Side-chain changes in a minibinder for Actinomyces acylphosphatase

The surface that the binder covers on this acylphosphatase from Actinomyces is mostly helical, bordered by β-strand, and mixes charged, polar and hydrophobic side chains. The binder is a 64-residue miniprotein. Nothing here is measured in a laboratory: structures and outcomes alike are computed predictions.

Target sequence: MNIFSRLRGSGSAPGSSPAASDPDAPAGAGMRTIRALVSGQVQGVGFRWYCTEEAQRLGLVGRVSNLPDGDVKVLAQGPADAVSQLVAWLHHGSRWARVDDVRLTELPPGSLTQSDFRPGN

Starting binder sequence: EFTFEEAEKKVKKALGNGKDIKLESYAKDKDVYAFTLSLNGEDKFATFKEDGKDLKLLKIPPDL

This is the structural model for those sequences.
């Protein structure tokens, strides 16, 4: 049940399911794509690494990048519940971060082309 | 929408009796609530999905 159960709880046994997404799912019916601009004390505090870990555990694709103005930009795509969990996490951030605001923009479902979630620049 | 007190009651119910749980804050996105809470004096993070009048646990730290 515990999705943070890293290497042991994911059903990593051989022969586990091919992780087929439902390619025929209607747009927006279970997929969500967002861009978030996170302001506050969010750079230099491990925010991108914790955000990446959380997004990967949730099975999302996208990127998290530091911006020159001190904000962090997050692009995330995946199942709507998983995206919502990440967005809610962004309001708290990492232990050392202080998040002042999360400006969320909904993007068309499926509009991201990334196949994984990684820190960007 | 739940008041903070309603949410706290439902979270305590979902995590089980006998734990020393205090909610510290929460944030919401759509029907998902994310809580910071104190469990036996240690800060933890947990997420719940709104389901009618209840919150259903989606994720908790390993220590819960």
């Amino acid at each position: 049940m515990n999705i943070f159960s890293r290497l042991r709880g994911s059903g990593s046994a051989p022969g586990s399911s091919p992780a087929a997404s439902d390619p025929d799912a209607p747009a927006g019916a279970g997929m969500r794509t967002i861009r978030a601009l996170v302001s506050g004390q969010v750079q230099g505090v491990g925010f991108r690494w914790y955000c990446t870990e959380e997004a990967q555990r949730l099975g999302l694709v996208g990127r998290v990048s530091n911006l020159p103005d001190g904000d962090v930009k997050v692009l995330a795509q995946g199942p709507a519940d998983a995206v919502s969990q990440l967005v809610a996490w962004l309001h708290h951030g990492s232990r050392w971060a202080r998040v002042d605001d999360v400006r969320l923009t909904e993007l068309p479902p499926g509009s991201l082309t990334q196949s994984d979630f990684r820190p960007g620049n | 929408e739940f008041t903070f007190e309603e949410a706290e009651k439902k979270v305590k119910k979902a995590l089980g009796n006998g734990k020393d749980i205090k909610l510290e804050s929460y944030a919401k996105d759509k029907d998902v609530y994310a809580f910071t809470l104190s469990l036996n004096g240690e800060d933890k993070f947990a997420t719940f999905k709104e389901d009618g009048k209840d919150l259903k646990l989606l994720k908790i730290p390993p220590d819960l």

The starting design cannot be placed on the target with confidence. Each trial mutates the best design so far, called the incumbent, and is compared with it.

Trial 1 changes the binder's Val32 to Ile in the second strand and Pro61 to Glu in a loop. Neither original residue has a dependable target contact. The model estimates that the pair leaves binding about the same, and the starting design stays. The variant has no reliable placement either, so there are no contacts to interpret.

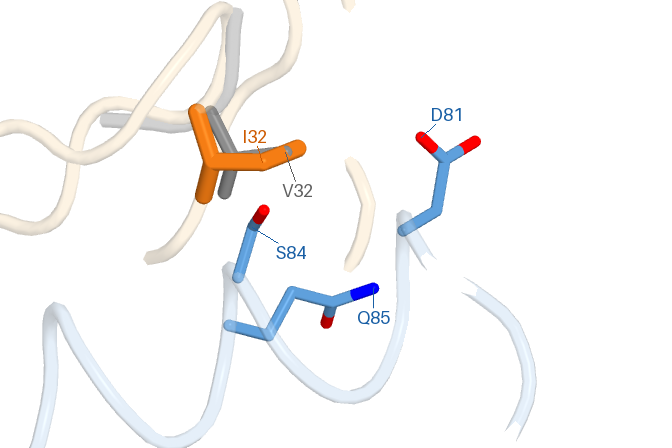
Val32 to Ile in superposed binders near target Asp81, Ser84 and Gln85, with the old side chain gray, the new one orange and target residues blue. Only one of the repeated predictions is pictured each time, with dashes for its possible hydrogen bonds; the text follows the consensus of the predictions, so the two can differ.

Trial 2 changes the binder's Tyr26 to Ile in the first strand and Lys59 to Arg in the fourth, again without known contacts. Should both mutations be made, recognition of the target is predicted to improve, and both are carried forward. The binder now has a defined position, with Ile26 grazing the target's His92 and Arg59 near the target's Arg57. A faint touch and a pairing of like charges do not explain the gain, and neither mutation can be credited alone.

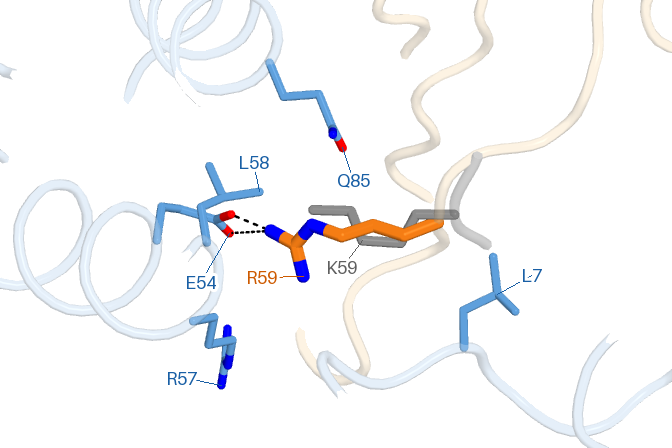
Lys59 to Arg in superposed binders, with target Glu54, Arg57 and Gln85.

Trial 3 combines the binder's Val32 to Ile with Phe45 to Tyr in the third strand. Val32 rests against the target's Ser84 and Gln85, and Phe45 against its Trp89 and His92. The predicted effect on target engagement is an improvement, and this variant becomes the incumbent. Both new residues keep the same partners, while the binder's Thr47 loses a hydrogen bond to target Gln85 and its Lys49 stops packing against target Asp81. The slightly larger side chains may fit more snugly, though their contributions cannot be separated here.

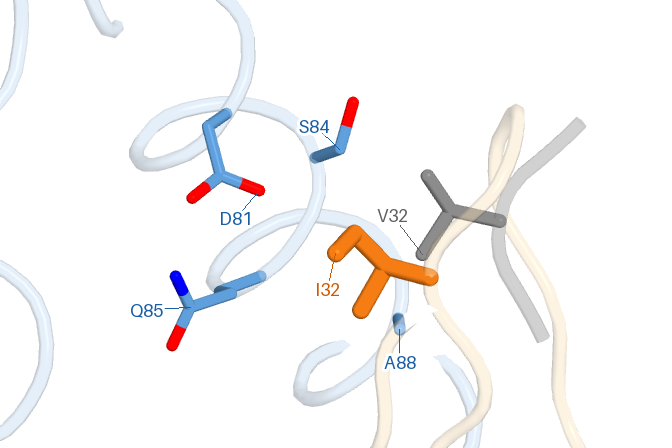
Val32 to Ile beside target Ser84, Gln85 and Ala88.

Trial 4 changes the binder's Asp29 to Tyr and Ile32 to His. Asp29, in the first strand, forms a salt bridge with the target's Arg32, hydrogen-bonds to its Ser84 and lies against Ser84, Val87 and Ala88. Ile32 touches target Ser84 and Gln85. Versus the incumbent, the variant is predicted to bind far worse and is discarded. It has no reliable placement. Tyrosine removes the charge facing the arginine, and histidine puts a polar ring in place of an aliphatic contact; either could be responsible.

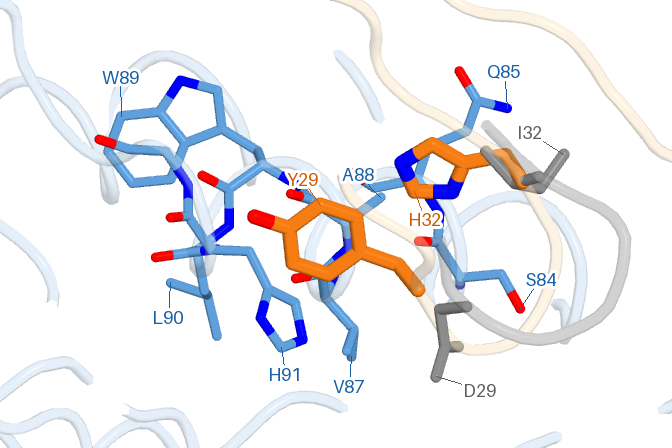
Asp29 to Tyr and Ile32 to His, superposed near target Ser84, Gln85, Val87 and Ala88.

Trial 5 changes the binder's Tyr45 to Leu and Arg59 to Val. Tyr45 contacts the target's Trp89 and His92, while Arg59 lies along target Arg57 and, in this incumbent, forms a salt bridge with target Glu54. The model estimates that binding is greatly diminished, so neither mutation is kept. The binder's position becomes uncertain, plausibly because leucine lacks a flat face for the target's rings and valine lacks arginine's reach and charge.

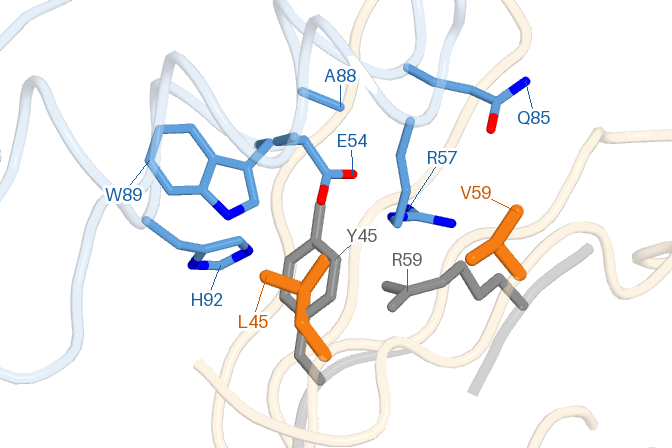
Tyr45 to Leu and Arg59 to Val, with target Glu54, Arg57, Trp89 and His92.

Trial 6 changes the binder's Lys49 to Tyr in the third strand and Leu58 to Asn in the fourth. Lys49 forms a salt bridge with the target's Asp81, and Leu58 leans on its Gln85. With these mutations, recognition is expected to deteriorate sharply, and the incumbent stands. No dependable complex emerges. Losing the charge pair, the hydrophobic contact or both could account for this.

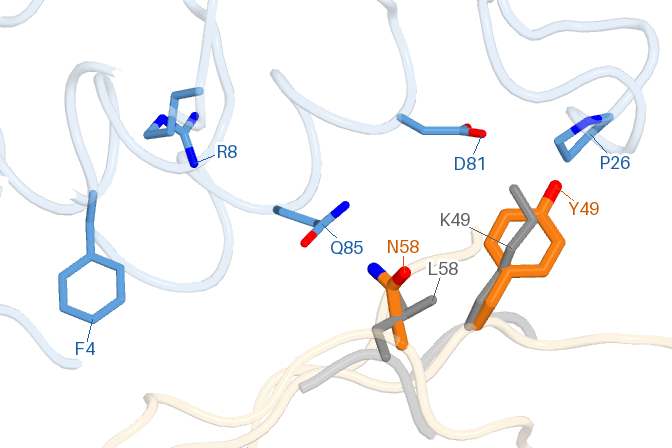
Lys49 to Tyr and Leu58 to Asn, with target Asp81 and Gln85.

Trial 7 changes only the binder's Asp29 to Asn, at the residue that pairs with target Arg32 and hydrogen-bonds to target Ser84. The computed effect on engagement is a large reduction, and Asp29 is retained. The variant cannot be placed confidently. Asparagine is nearly the same size and can still form hydrogen bonds, so the likeliest explanation is that this position needs its negative charge.

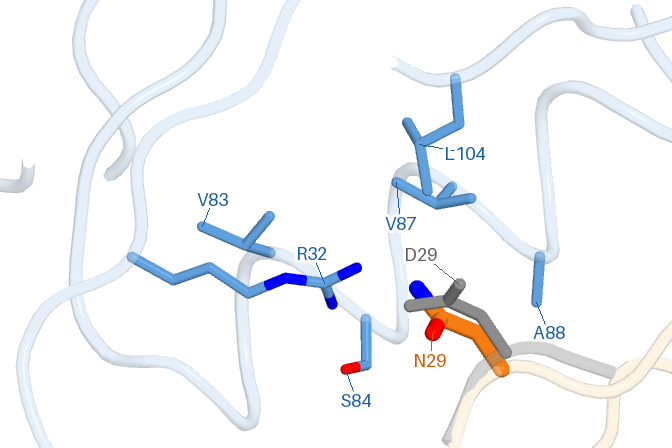
Asp29 to Asn, superposed near target Arg32, Ser84, Val87 and Ala88.

Trial 8 changes the binder's Ile26 to Lys, where isoleucine only brushes the target's His92. Against the incumbent, this variant is predicted to bind better, and it takes over. Lysine's contact with His92 is just as faint, but elsewhere the binder's Lys30 gains contact with target Ser84 and its Tyr45 gains a hydrogen bond to the backbone of target Trp89. The benefit may be indirect, with a polar residue at the edge letting the binder settle differently.

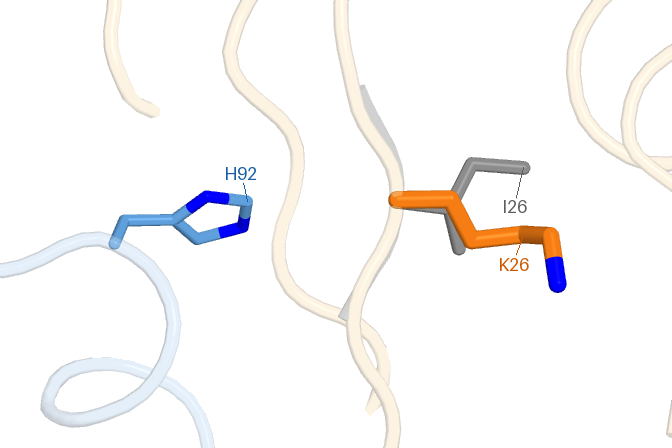
Ile26 to Lys beside target His92.

Trial 9 changes the binder's Lys26 to His and Lys30 to Trp. Lys26 grazes target His92, and Lys30, in a loop, touches target Ser84 and Arg32 despite sharing the arginine's charge. The model estimates much weaker binding, and both lysines stay. His26 still grazes His92, while Trp30 keeps the Arg32 contact but loses Ser84. The bulky indole may fit this loop poorly, although histidine could share the blame.

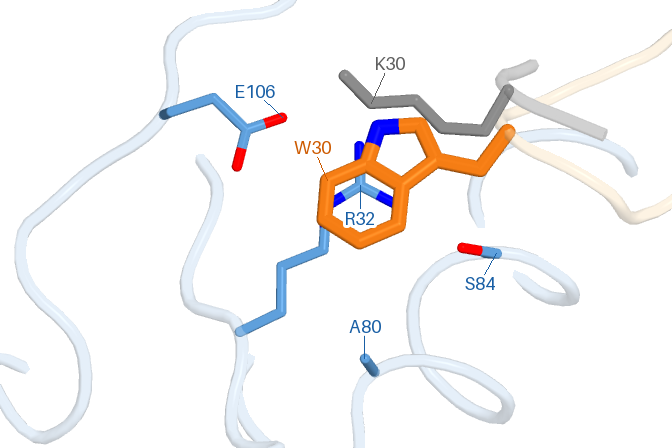
Lys30 to Trp, with target Arg32 and Ser84.

Trial 10 changes the binder's Asp29 to Glu and Ile32 to Trp. Asp29 is engaged with target Arg32, Ser84 and Val87, and Ile32 with target Ser84 and Gln85. Should the pair be introduced, recognition is predicted to deteriorate greatly, so the incumbent is unchanged. The binder again lacks a reliable position. Glutamate keeps the charge but extends it farther, and tryptophan is much larger than isoleucine, so crowding at either site is plausible.

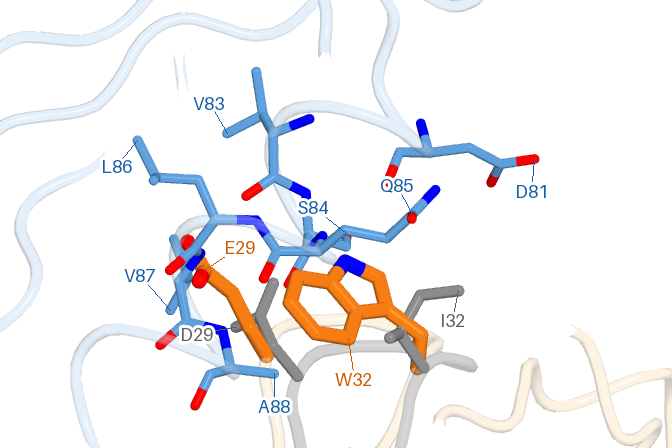
Asp29 to Glu and Ile32 to Trp, superposed near target Ser84, Gln85 and Val87.

Trial 11 changes the binder's Arg59 to Tyr, where arginine lies against the target's like-charged Arg57. The modelled effect on engagement is a reduction, and Arg59 remains. Tyrosine still touches Arg57, but the binder's Lys30 loses target Ser84 and its Tyr45 loses the hydrogen bond to target Trp89. Removing an apparent repulsion thus brings no net benefit, perhaps because arginine helps set the angle of the whole binder.

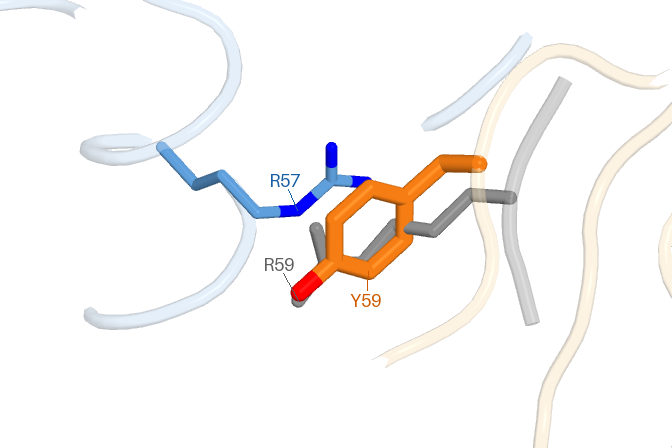
Arg59 to Tyr beside target Arg57.

Trial 12 changes the binder's Phe4 to Met in its helix and Ala27 to Ser in the first strand. Phe4 has no persistent target contact, while Ala27 sits against target His91 and His92. Relative to the incumbent, the variant is predicted to bind better, and both mutations are adopted. Met4 also makes no lasting contact. Ser27 keeps the histidine contacts, touches target Ala88, and hydrogen-bonds to His92 and the Ala88 backbone. A small hydroxyl satisfying nearby polar groups is an attractive explanation, but serine is not tested alone.

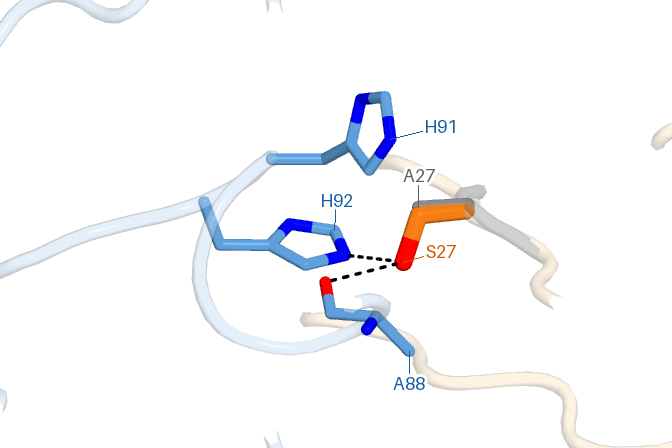
Ala27 to Ser, with target Ala88, His91 and His92.

Trial 13 changes the binder's Lys19 to Ser and Leu64 to Gln, both loop residues without regular target contact. The model estimates essentially unchanged binding, and the incumbent stays. Neither replacement engages the target, which probably explains the indifference.

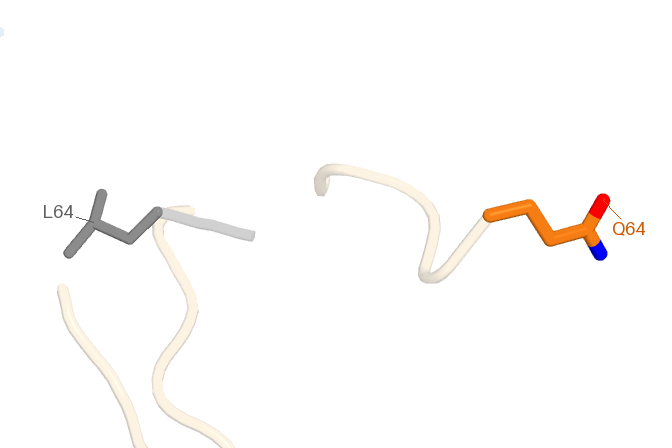
Leu64 to Gln in superposed binders, with no target residue close enough to draw.

Trial 14 changes the binder's Tyr45 back to Phe. The tyrosine lies against target Trp89 and His92 and hydrogen-bonds to the Trp89 backbone. If this mutation is made, recognition is expected to deteriorate, and Tyr45 is kept. Phenylalanine preserves both packing contacts but cannot form the hydrogen bond. Since only a hydroxyl is removed, that bond probably contributes beyond what the ring supplies.

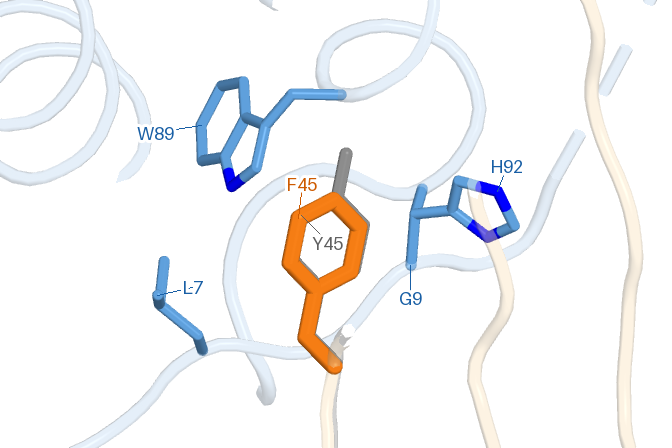
Tyr45 to Phe in superposed binders, with target Trp89 and His92.

Trial 15 changes the binder's Phe2 to Met and Lys26 to Gln. Phe2, in a loop, has no consistent target contact, and Lys26 skims target His92. Predicted engagement is comparable to the incumbent's, and neither mutation is taken up. Met2 gains no contact, and Gln26 skims His92 as lysine does. This suggests that position 26 need not be charged and can accept another flexible polar residue.

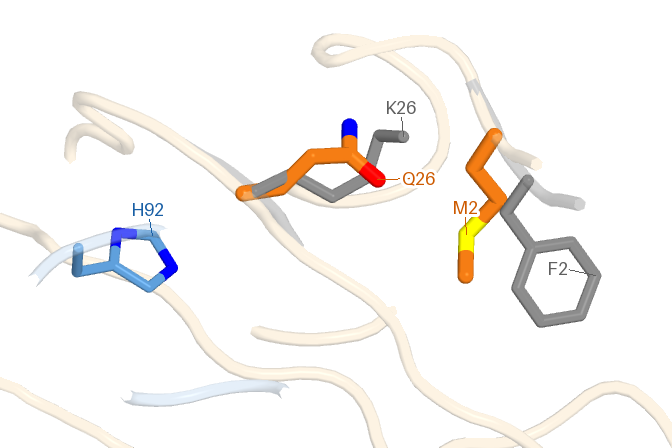
Lys26 to Gln and Phe2 to Met, with target His92.

Trial 16 returns the binder's Ile32 to Val and Arg59 to Lys. Ile32 contacts target Ser84 and Gln85, and Arg59 contacts target Arg57. Compared with the incumbent, the variant is predicted to bind far worse and is set aside. Both replacements keep those partners, and Lys59 even forms a salt bridge with target Glu54. The contacts do not explain the loss, which may reflect a finer fit of isoleucine, arginine or both.

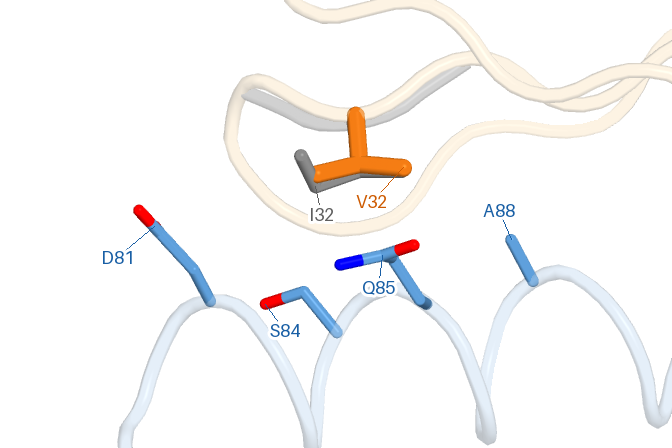
Ile32 to Val, with target Ser84, Gln85 and Ala88.

Trial 17 changes the binder's Phe35 to Leu in the second strand and Arg59 to Tyr. Phe35 hardly reaches target His92, and Arg59 lies along target Arg57. The model estimates greatly diminished binding, and the incumbent holds. The variant has no trustworthy placement. Tyr59 alone gives a milder loss in an earlier design, so Leu35 may add harm, perhaps by disturbing the binder's own packing.

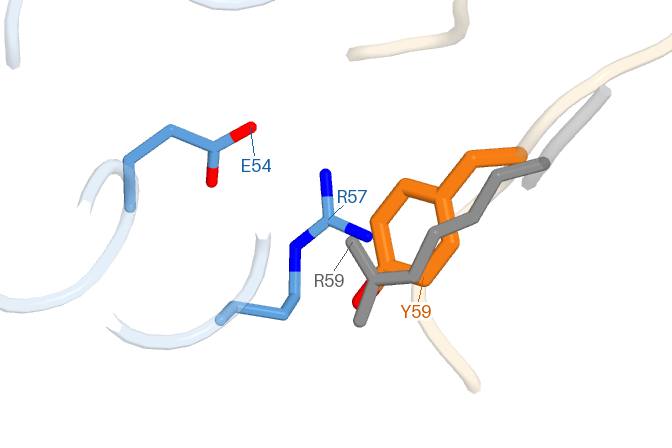
Arg59 to Tyr, with target Glu54 and Arg57.

The best design overall is the one from trial 12, which carries Met4, Lys26, Ser27, Ile32, Tyr45 and Arg59. It has a confidently modelled interface and is predicted to bind far better than the start.

Final binder sequence: EFTMEEAEKKVKKALGNGKDIKLESKSKDKDIYAFTLSLNGEDKYATFKEDGKDLKLLRIPPDL

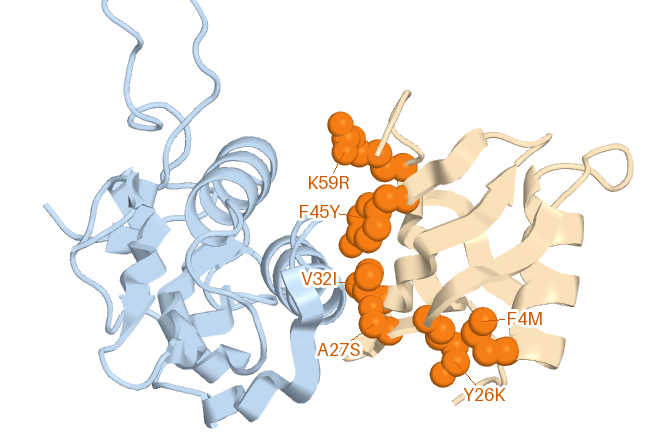
The final complex, with the target pale blue, the binder pale orange and side chains that differ from the start as orange spheres.

The predictions favor a binder that lays its strands across the target's helical surface from Asp81 to His92. Single mutations give the firmest guidance. Binder position 29 needs an acid, with aspartate pairing with target Arg32 and hydrogen-bonding to Ser84. Position 45 prefers tyrosine, whose ring meets target Trp89 and His92 and whose hydroxyl reaches the Trp89 backbone. Position 59 prefers arginine to tyrosine despite the neighboring target Arg57, and peripheral position 26 prefers lysine to isoleucine.

Paired mutations support, less firmly, a small hydroxyl at binder position 27 beside target Ala88 and His92, medium aliphatic residues at 32 and 58 against target Gln85, and a positive charge at 49 facing target Asp81. The binder's Ser25, Ala34 and Thr36 also meet target His92 but are untested. The changes to avoid are neutralizing Asp29, stripping the hydroxyl from Tyr45 and, probably, placing bulky rings at 29, 30 or 32. Apparent like-charge repulsions deserve caution as things to fix, since neither variant that removes the charge from Lys30 or Arg59 while keeping a defined complex improves predicted binding.